# Designing a minibinder against ribosomal protein eL30

The target is the archaeal large ribosomal subunit protein eL30.

Target sequence: MVKTRSRKKGKRGGPEKSTLSTIPREIRRAVDTGKVVFGSRQGIDFAEKEGKAKLLVVSSNCPKDLKETVENNCKKSQTAFFEFTGTSVELGSLCGKPFLVAVLSVLDEGNSDILKVIGKK

Starting binder sequence: QKGKYRKLIEYKKIGDFEYKVRKGEFDKKGKVDVVQSFYEKGKKLLSIPLRLSRKDFEEFLNAIEDFPLVKVLESLKRNSPELYKKFKKALKEQ

Modelled complex:
């Protein structure tokens, strides 16, 4: 008797789903495998002056004036901008840092797909 | 780290508000103990201890610029708009 069905395999690992778990995972991957800097001052300089920032990310509780400054800089420098749904505590923790992070900048996405999941959707 | 002698590496004061960052010495693992303390009228409001690698310490200094300034500015903006403007200008133009 020949088996006509192989064992069922997990259905996970199929199409990438656009969820918080996907974007946070890609941010962490950029931190681990790419080059990320922290703080709005460095981020703005890399975006505006050097053209090296590919993405600026702000926390959900980033101070309003600072968020507006970062977002306007991104529009002017044609740099991608993303507001992370978590707080500055959560963004810092996501990046493996024991301190608050209001703003981070991706200079090199490394092995992450962060630019695809944010920019294409 | 014995004694926890902490070197003051950052001090900002505006009116009744003080912000201090103190660090110990880097240990043989390349880690340093750091504490952030916030005061109003000499009373400690908040103290945040951290243990950081040398790289994380440098990143911390850059990241935290976004927070102590905002907290101080928010308090000054409501209570003393003139000092708020002076402090904001001084910090932006350093």
């Amino acid at each position: 008797m020949v088996k006509t069905r192989s064992r069922k395999k997990g259905k996970r690992g199929g199409p990438e789903k656009s969820t918080l778990s996907t974007i946070p995972r890609e941010i962490r991957r950029a931190v681990d495998t790419g080059k990320v800097v922290f703080g709005s001052r460095q981020g703005i300089d890399f975006a505006e002056k050097e053209g090296k920032a590919k993405l600026l990310v702000v926390s959900s509780n980033c101070p309003k004036d600072l968020k507006e400054t970062v977002e306007n800089n991104c529009k002017k420098s044609q740099t991608a901008f993303f507001e992370f749904t978590g707080t500055s505590v959560e963004l810092g923790s996501l990046c493996g840092k024991p301190f608050l992070v209001a703003v981070l900048s991706v200079l090199d996405e490394g092995n992450s797909d962060i630019l695809k999941v944010i920019g294409k959707k | 780290q014995k004694g926890k002698y902490r070197k003051l590496i950052e001090y900002k004061k505006i009116g009744d508000f003080e912000y201090k960052v103190r660090k110990g010495e880097f240990d043989k693992k390349g880690k340093v103990d750091v504490v952030q303390s916030f005061y109003e009228k000499g009373k400690k409001l908040l103290s945040i201890p951290l243990r950081l690698s040398r790289k994380d310490f440098e990143e911390f200094l850059n990241a935290i610029e976004d927070f102590p300034l905002v907290k101080v500015l928010e308090s000054l903006k409501r209570n003393s708009p003139e000092l708020y403007k002076k402090f904001k200008k001084a910090l932006k133009e350093q």

All structures and binding effects described here are predicted by computation, not measured.

## The binder's first helix and the target's F99 and R41

What does A63S do in the binder's first helix?

Result: Predicted binding is much weaker, so the starting design remains the current lead. A63 rests against the target's F99, whereas the serine mutant cannot be placed reliably on the target. One possibility is that serine brings a hydroxyl into a sheltered spot without reaching a hydrogen-bonding partner.

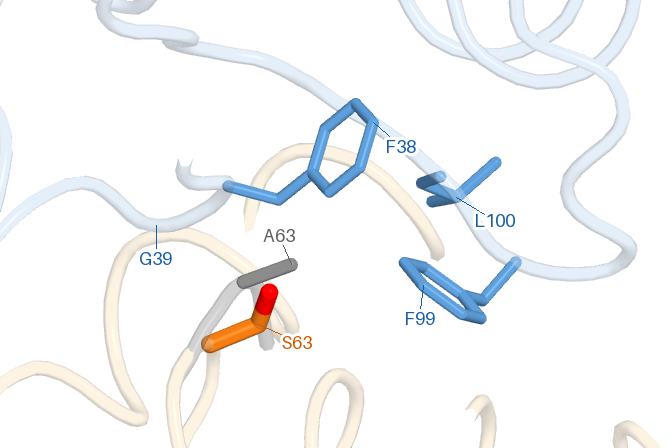
A63S is shown near the target's F38, G39, F99 and L100, with the old side chain gray, the new one orange and the target's residues blue. These views use one predicted model apiece and draw its polar contacts as dashes; some don't hold up in repeat predictions, and the text doesn't count them.

How does E65Y, in the same helix, compare?

Result: This mutant underperforms in silico and is set aside. E65 forms a salt bridge with the target's R41. Tyrosine still lies against that arginine but carries no charge, which suggests that contact alone cannot replace the ion pair.

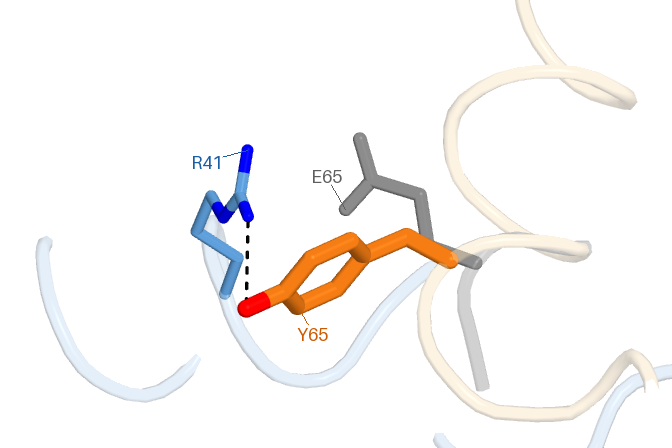
E65Y is shown beside the target's R41.

What happens when A63H and D66H come together?

Result: Predicted binding is far weaker, and neither change is kept. In the current lead, A63 touches the target's F99, while D66 hydrogen-bonds to the target's S40, including its backbone, and contacts the target's L66. The mutant has no dependable pose. The bulky rings may crowd the interface or disrupt the bonding to S40, but their effects cannot be separated.

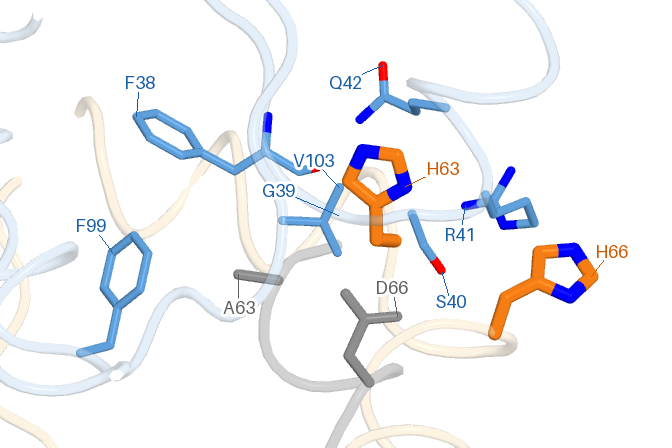
A63H and D66H are laid onto the earlier design's pose, near the target's F38, G39, S40, R41, Q42 and F99.

And what about F60Y with A63N?

Result: Predicted binding is stronger, and this mutant becomes the current lead. Y60 sits against the target's F99, as F60 does. N63 keeps alanine's contact with F99, extends to the target's F38 and G39, and hydrogen-bonds to the backbone of the target's G39 and L100. Elsewhere, the binder's D56 gains contact with the target's P98, while its D66 and F67 lose contact with the target's L66 and L100, respectively.

Asparagine's amide can both donate and accept hydrogen bonds, and it may reach backbone groups that serine cannot. That is a plausible source of the gain, although the two changes are tested as a pair.

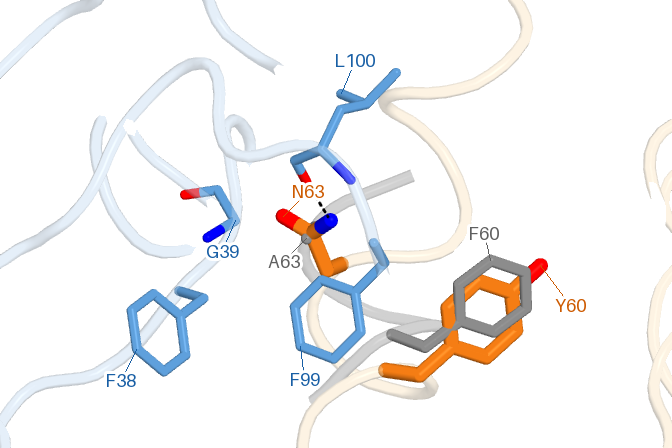
F60Y and A63N are shown with the target's F38, G39, F99 and L100.

## Around the target's K97

How does the binder respond to K31R in its third strand and E59D in its first helix?

Result: Predicted binding is essentially unchanged, so the current lead stays. Position 31 has no lasting contact with the target as either lysine or arginine. D59 preserves glutamate's contact with the target's F38 and its salt bridge to K97, and also lies against K97 and F99. The added contacts bring no net benefit in this pair.

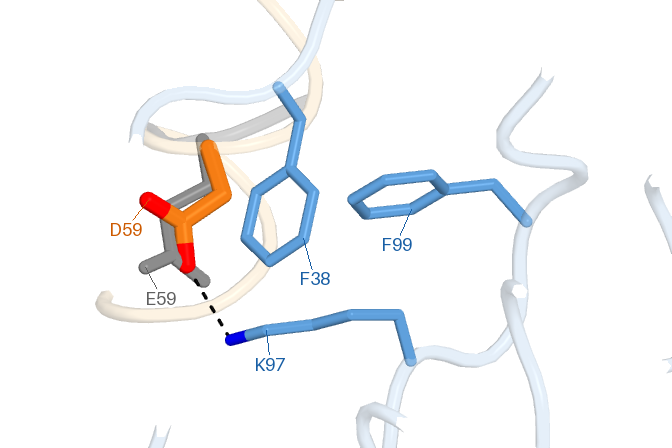
E59D is shown with the target's F38, K97 and F99.

What follows from D56V, one helical turn earlier?

Result: The mutant underperforms badly in silico and is dropped. D56 pairs with the target's K97 through a salt bridge and touches its P98. With valine, the prediction settles on no reliable binding arrangement. Losing the charge is a likely cause, and valine's branched side chain is also a poor fit for helices.

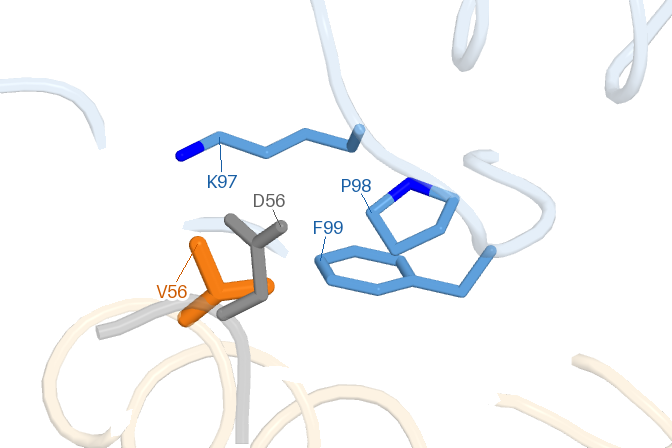
D56V is shown with the target's K97, P98 and F99.

What does E59D do by itself?

Result: It outperforms the current lead in silico and takes its place, joining F60Y and A63N. Aspartate retains the salt bridge to the target's K97 and the contact with F38, and adds close packing against K97. The shorter acid may hold that lysine more snugly. The contacts do not explain why the same change shows no gain alongside K31R.

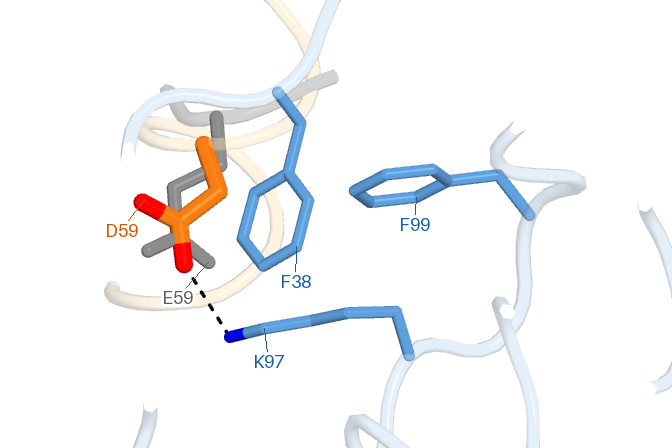
E59D is shown among the target's F38, K97 and F99.

## The first helix and the binder's strands

How do Y60F and P68L, both in the first helix, affect the design?

Result: Predicted binding holds about level, and the changes are not adopted. Either aromatic ring at position 60 meets the target's F99, and neither residue at 68 engages the target steadily. The binder's D66 gains contact with the target's A102 and hydrogen bonds to the backbone of A102 and V103. Meanwhile, the binder's N62 and V70 lose contact with the target's V37 and A102, respectively. These shifts may cancel, and the tyrosine hydroxyl appears dispensable, at least alongside L68.

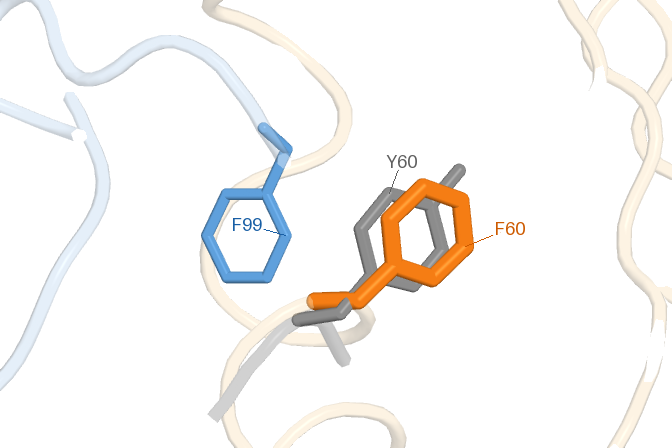
Y60F is shown against the target's F99.

What is the effect of K43E in the fourth strand?

Result: The mutant performs much like the current lead in silico and is not kept. Neither side chain has a persistent contact with the target, which probably explains why even a charge reversal matters so little.

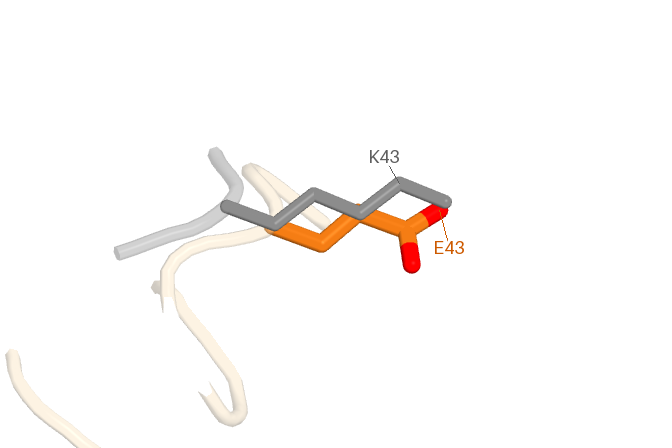
K43E is shown with no target residue close enough to be drawn.

Back in the first helix, what comes of D59S?

Result: Predicted binding is weaker, so D59 stays. Serine touches the target's F38 and F99 but gives up both the salt bridge and the packing with K97. The binder's V70 and K71 also lose contact with the target's A102 and L100, respectively. The binder's K55 no longer sits near the like-charged K97, but any relief is evidently insufficient. Since serine is also short, aspartate's advantage seems to require its charge.

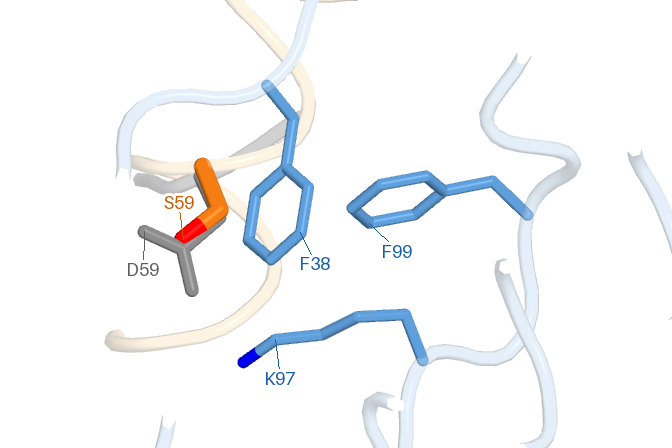
D59S is shown with the target's F38, K97 and F99.

How does Y19F, in the second strand, fare?

Result: It underperforms by a wide margin in silico and is discarded. Neither ring makes steady contact with the target, and the only new contact is between the binder's D59 and the target's F99. The interface does not explain the loss, though the hydroxyl might support the binder's own fold.

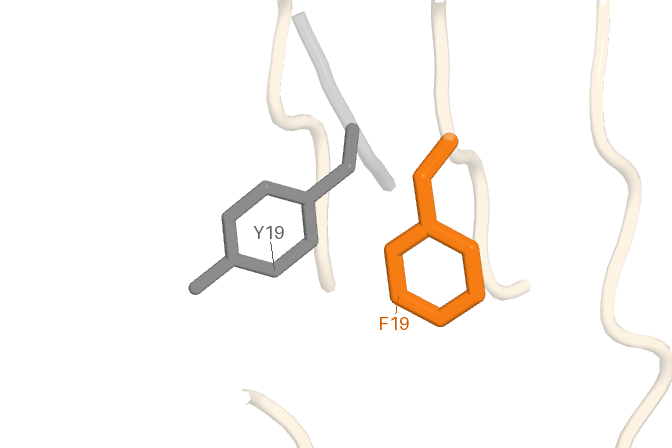
Y19F is shown with no target residue close enough to be drawn.

What if Y60F is paired with L69F in the first helix?

Result: Predicted binding is much weaker, and the current lead stands. Position 60 remains against the target's F99. L69 only grazes the target's R41 and P63, whereas F69 presses against P63, and the binder's N62 loses contact with the target's V37. The larger ring may nudge the helix out of place. Because Y60F is tolerated with P68L, suspicion falls on L69F, but it is not tested alone.

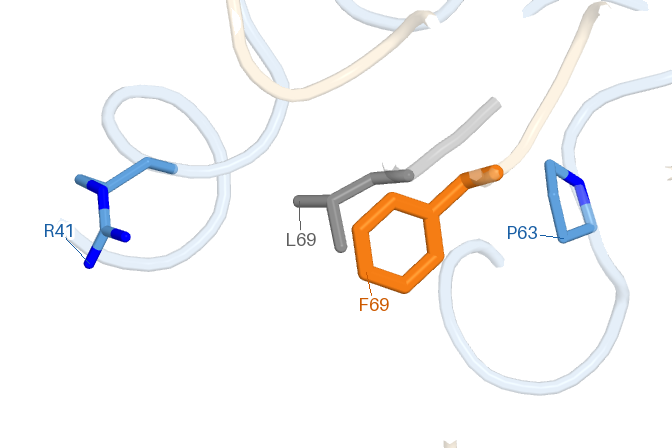
L69F is shown with the target's R41 and P63.

## The second helix and the binder's periphery

What do K12L in the first strand and K88R in the second helix do together?

Result: The mutant falls far behind the current lead in silico and is not carried forward. K12 has no regular target contact, while K88 forms a salt bridge with the target's D65. With both changes, no trustworthy pose emerges. Arginine keeps the positive charge, so the old contacts offer no simple explanation, and either change could be responsible.

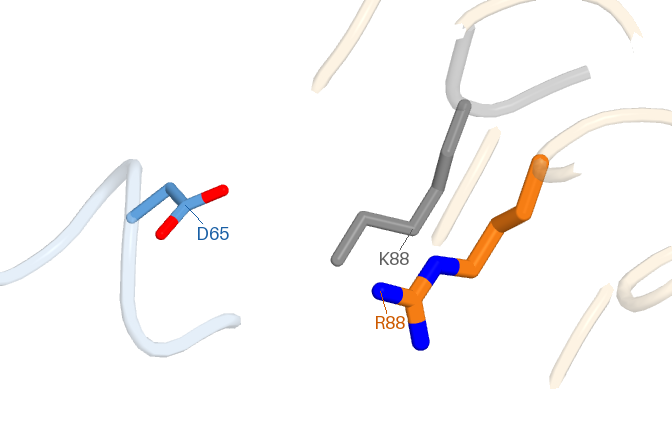
K88R is laid onto the earlier design's pose, beside the target's D65.

Does K7E, also in the first strand, make a difference?

Result: Predicted binding is about the same, and K7 is retained. Neither lysine nor glutamate holds a contact with the target here, so this position seems indifferent to the sign of its charge.

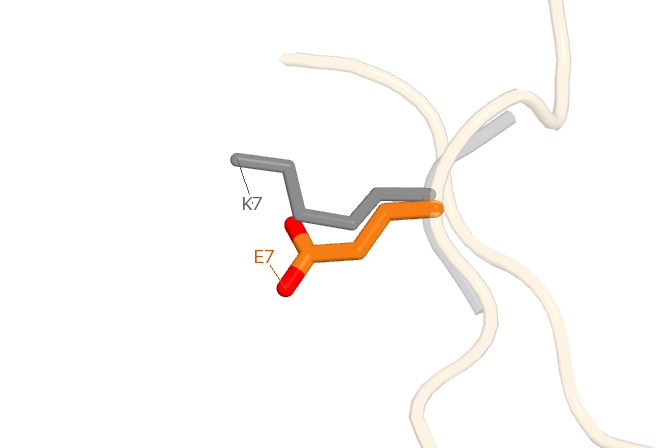
K7E is shown with no target residue close enough to be drawn.

How does Y60F behave in combination with K88R?

Result: This pair underperforms in silico, leaving the current lead in place. F60 still meets the target's F99, and R88 still forms the salt bridge with the target's D65, so the contacts do not account for the decline. Both mutants containing K88R do worse, hinting that lysine fits better, but each carries a second change.

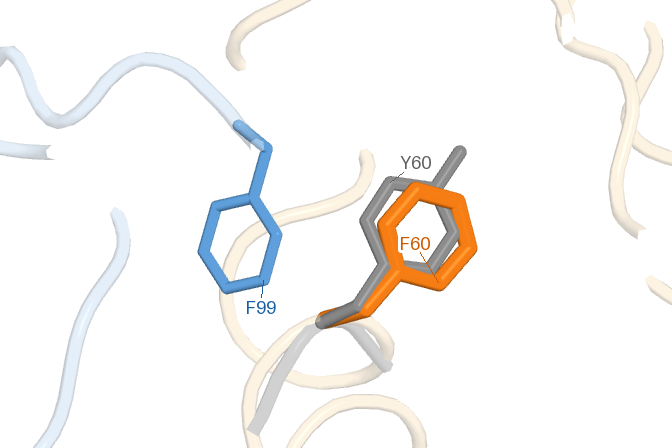
Y60F is shown next to the target's F99.

What does R78K, in the first helix, bring?

Result: Predicted binding barely moves, and the change is left out. Both residues are positively charged and neither stays in touch with the target, consistent with a neutral exchange.

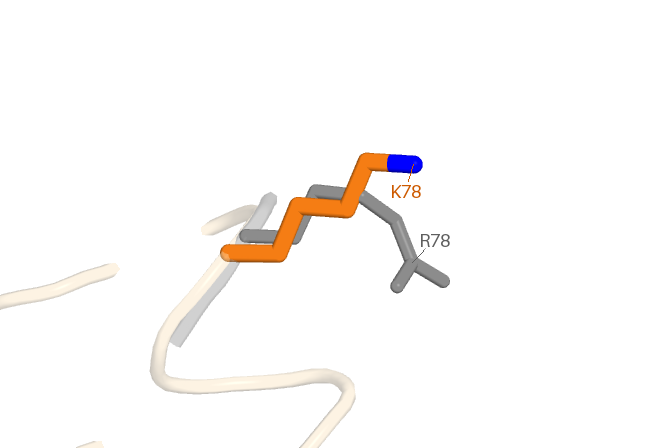
R78K is shown with no target residue close enough to be drawn.

## The interface as a whole

The best design carries E59D, F60Y and A63N. It has a confidently modelled interface and far outperforms the starting design in silico.

Final binder sequence: QKGKYRKLIEYKKIGDFEYKVRKGEFDKKGKVDVVQSFYEKGKKLLSIPLRLSRKDFEDYLNNIEDFPLVKVLESLKRNSPELYKKFKKALKEQ

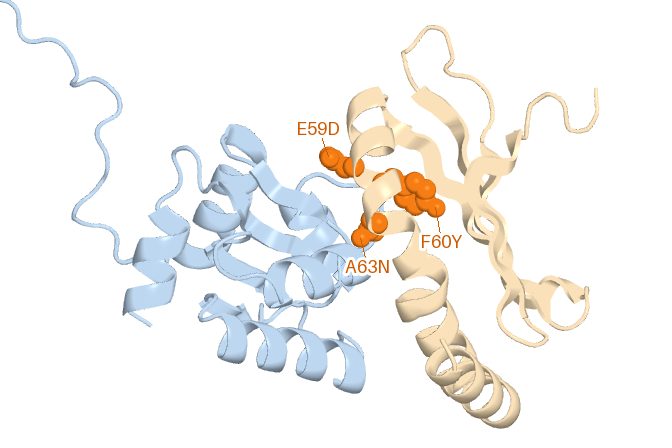
The final complex is shown with the target pale blue, the binder pale orange and the side chains that differ from the start as orange spheres.

The predictions favor a helix laid across the target's F38 to R41 and K97 to L100. At its center, they favor an aromatic ring at binder position 60 against the target's F99, with tyrosine in the best design. Asparagine at 63 hydrogen-bonds to the backbone of the target's G39 and L100, and the binder's D66 bonds to the target's S40.

Around this center, the predictions favor complementary charges: aspartates at binder positions 56 and 59 for the target's K97, glutamate at 65 for its R41, and lysine at 88 for its D65. Further modelled contacts, not tested by substitution, include the binder's L52 on the target's P98, V70 on the target's P63, L100 and A102, and a hydrogen bond from the binder's E74 to the target's N61.

The predictions argue against removing the acids at binder positions 56, 59 or 65, placing serine at 63, or making Y19F, even though Y19 lies outside the interface. Histidines at 63 and 66, L69F, K12L and K88R also warrant caution, though they are tested only in combinations. The exchanges tried at 7, 43 and 78 are predicted to make little difference.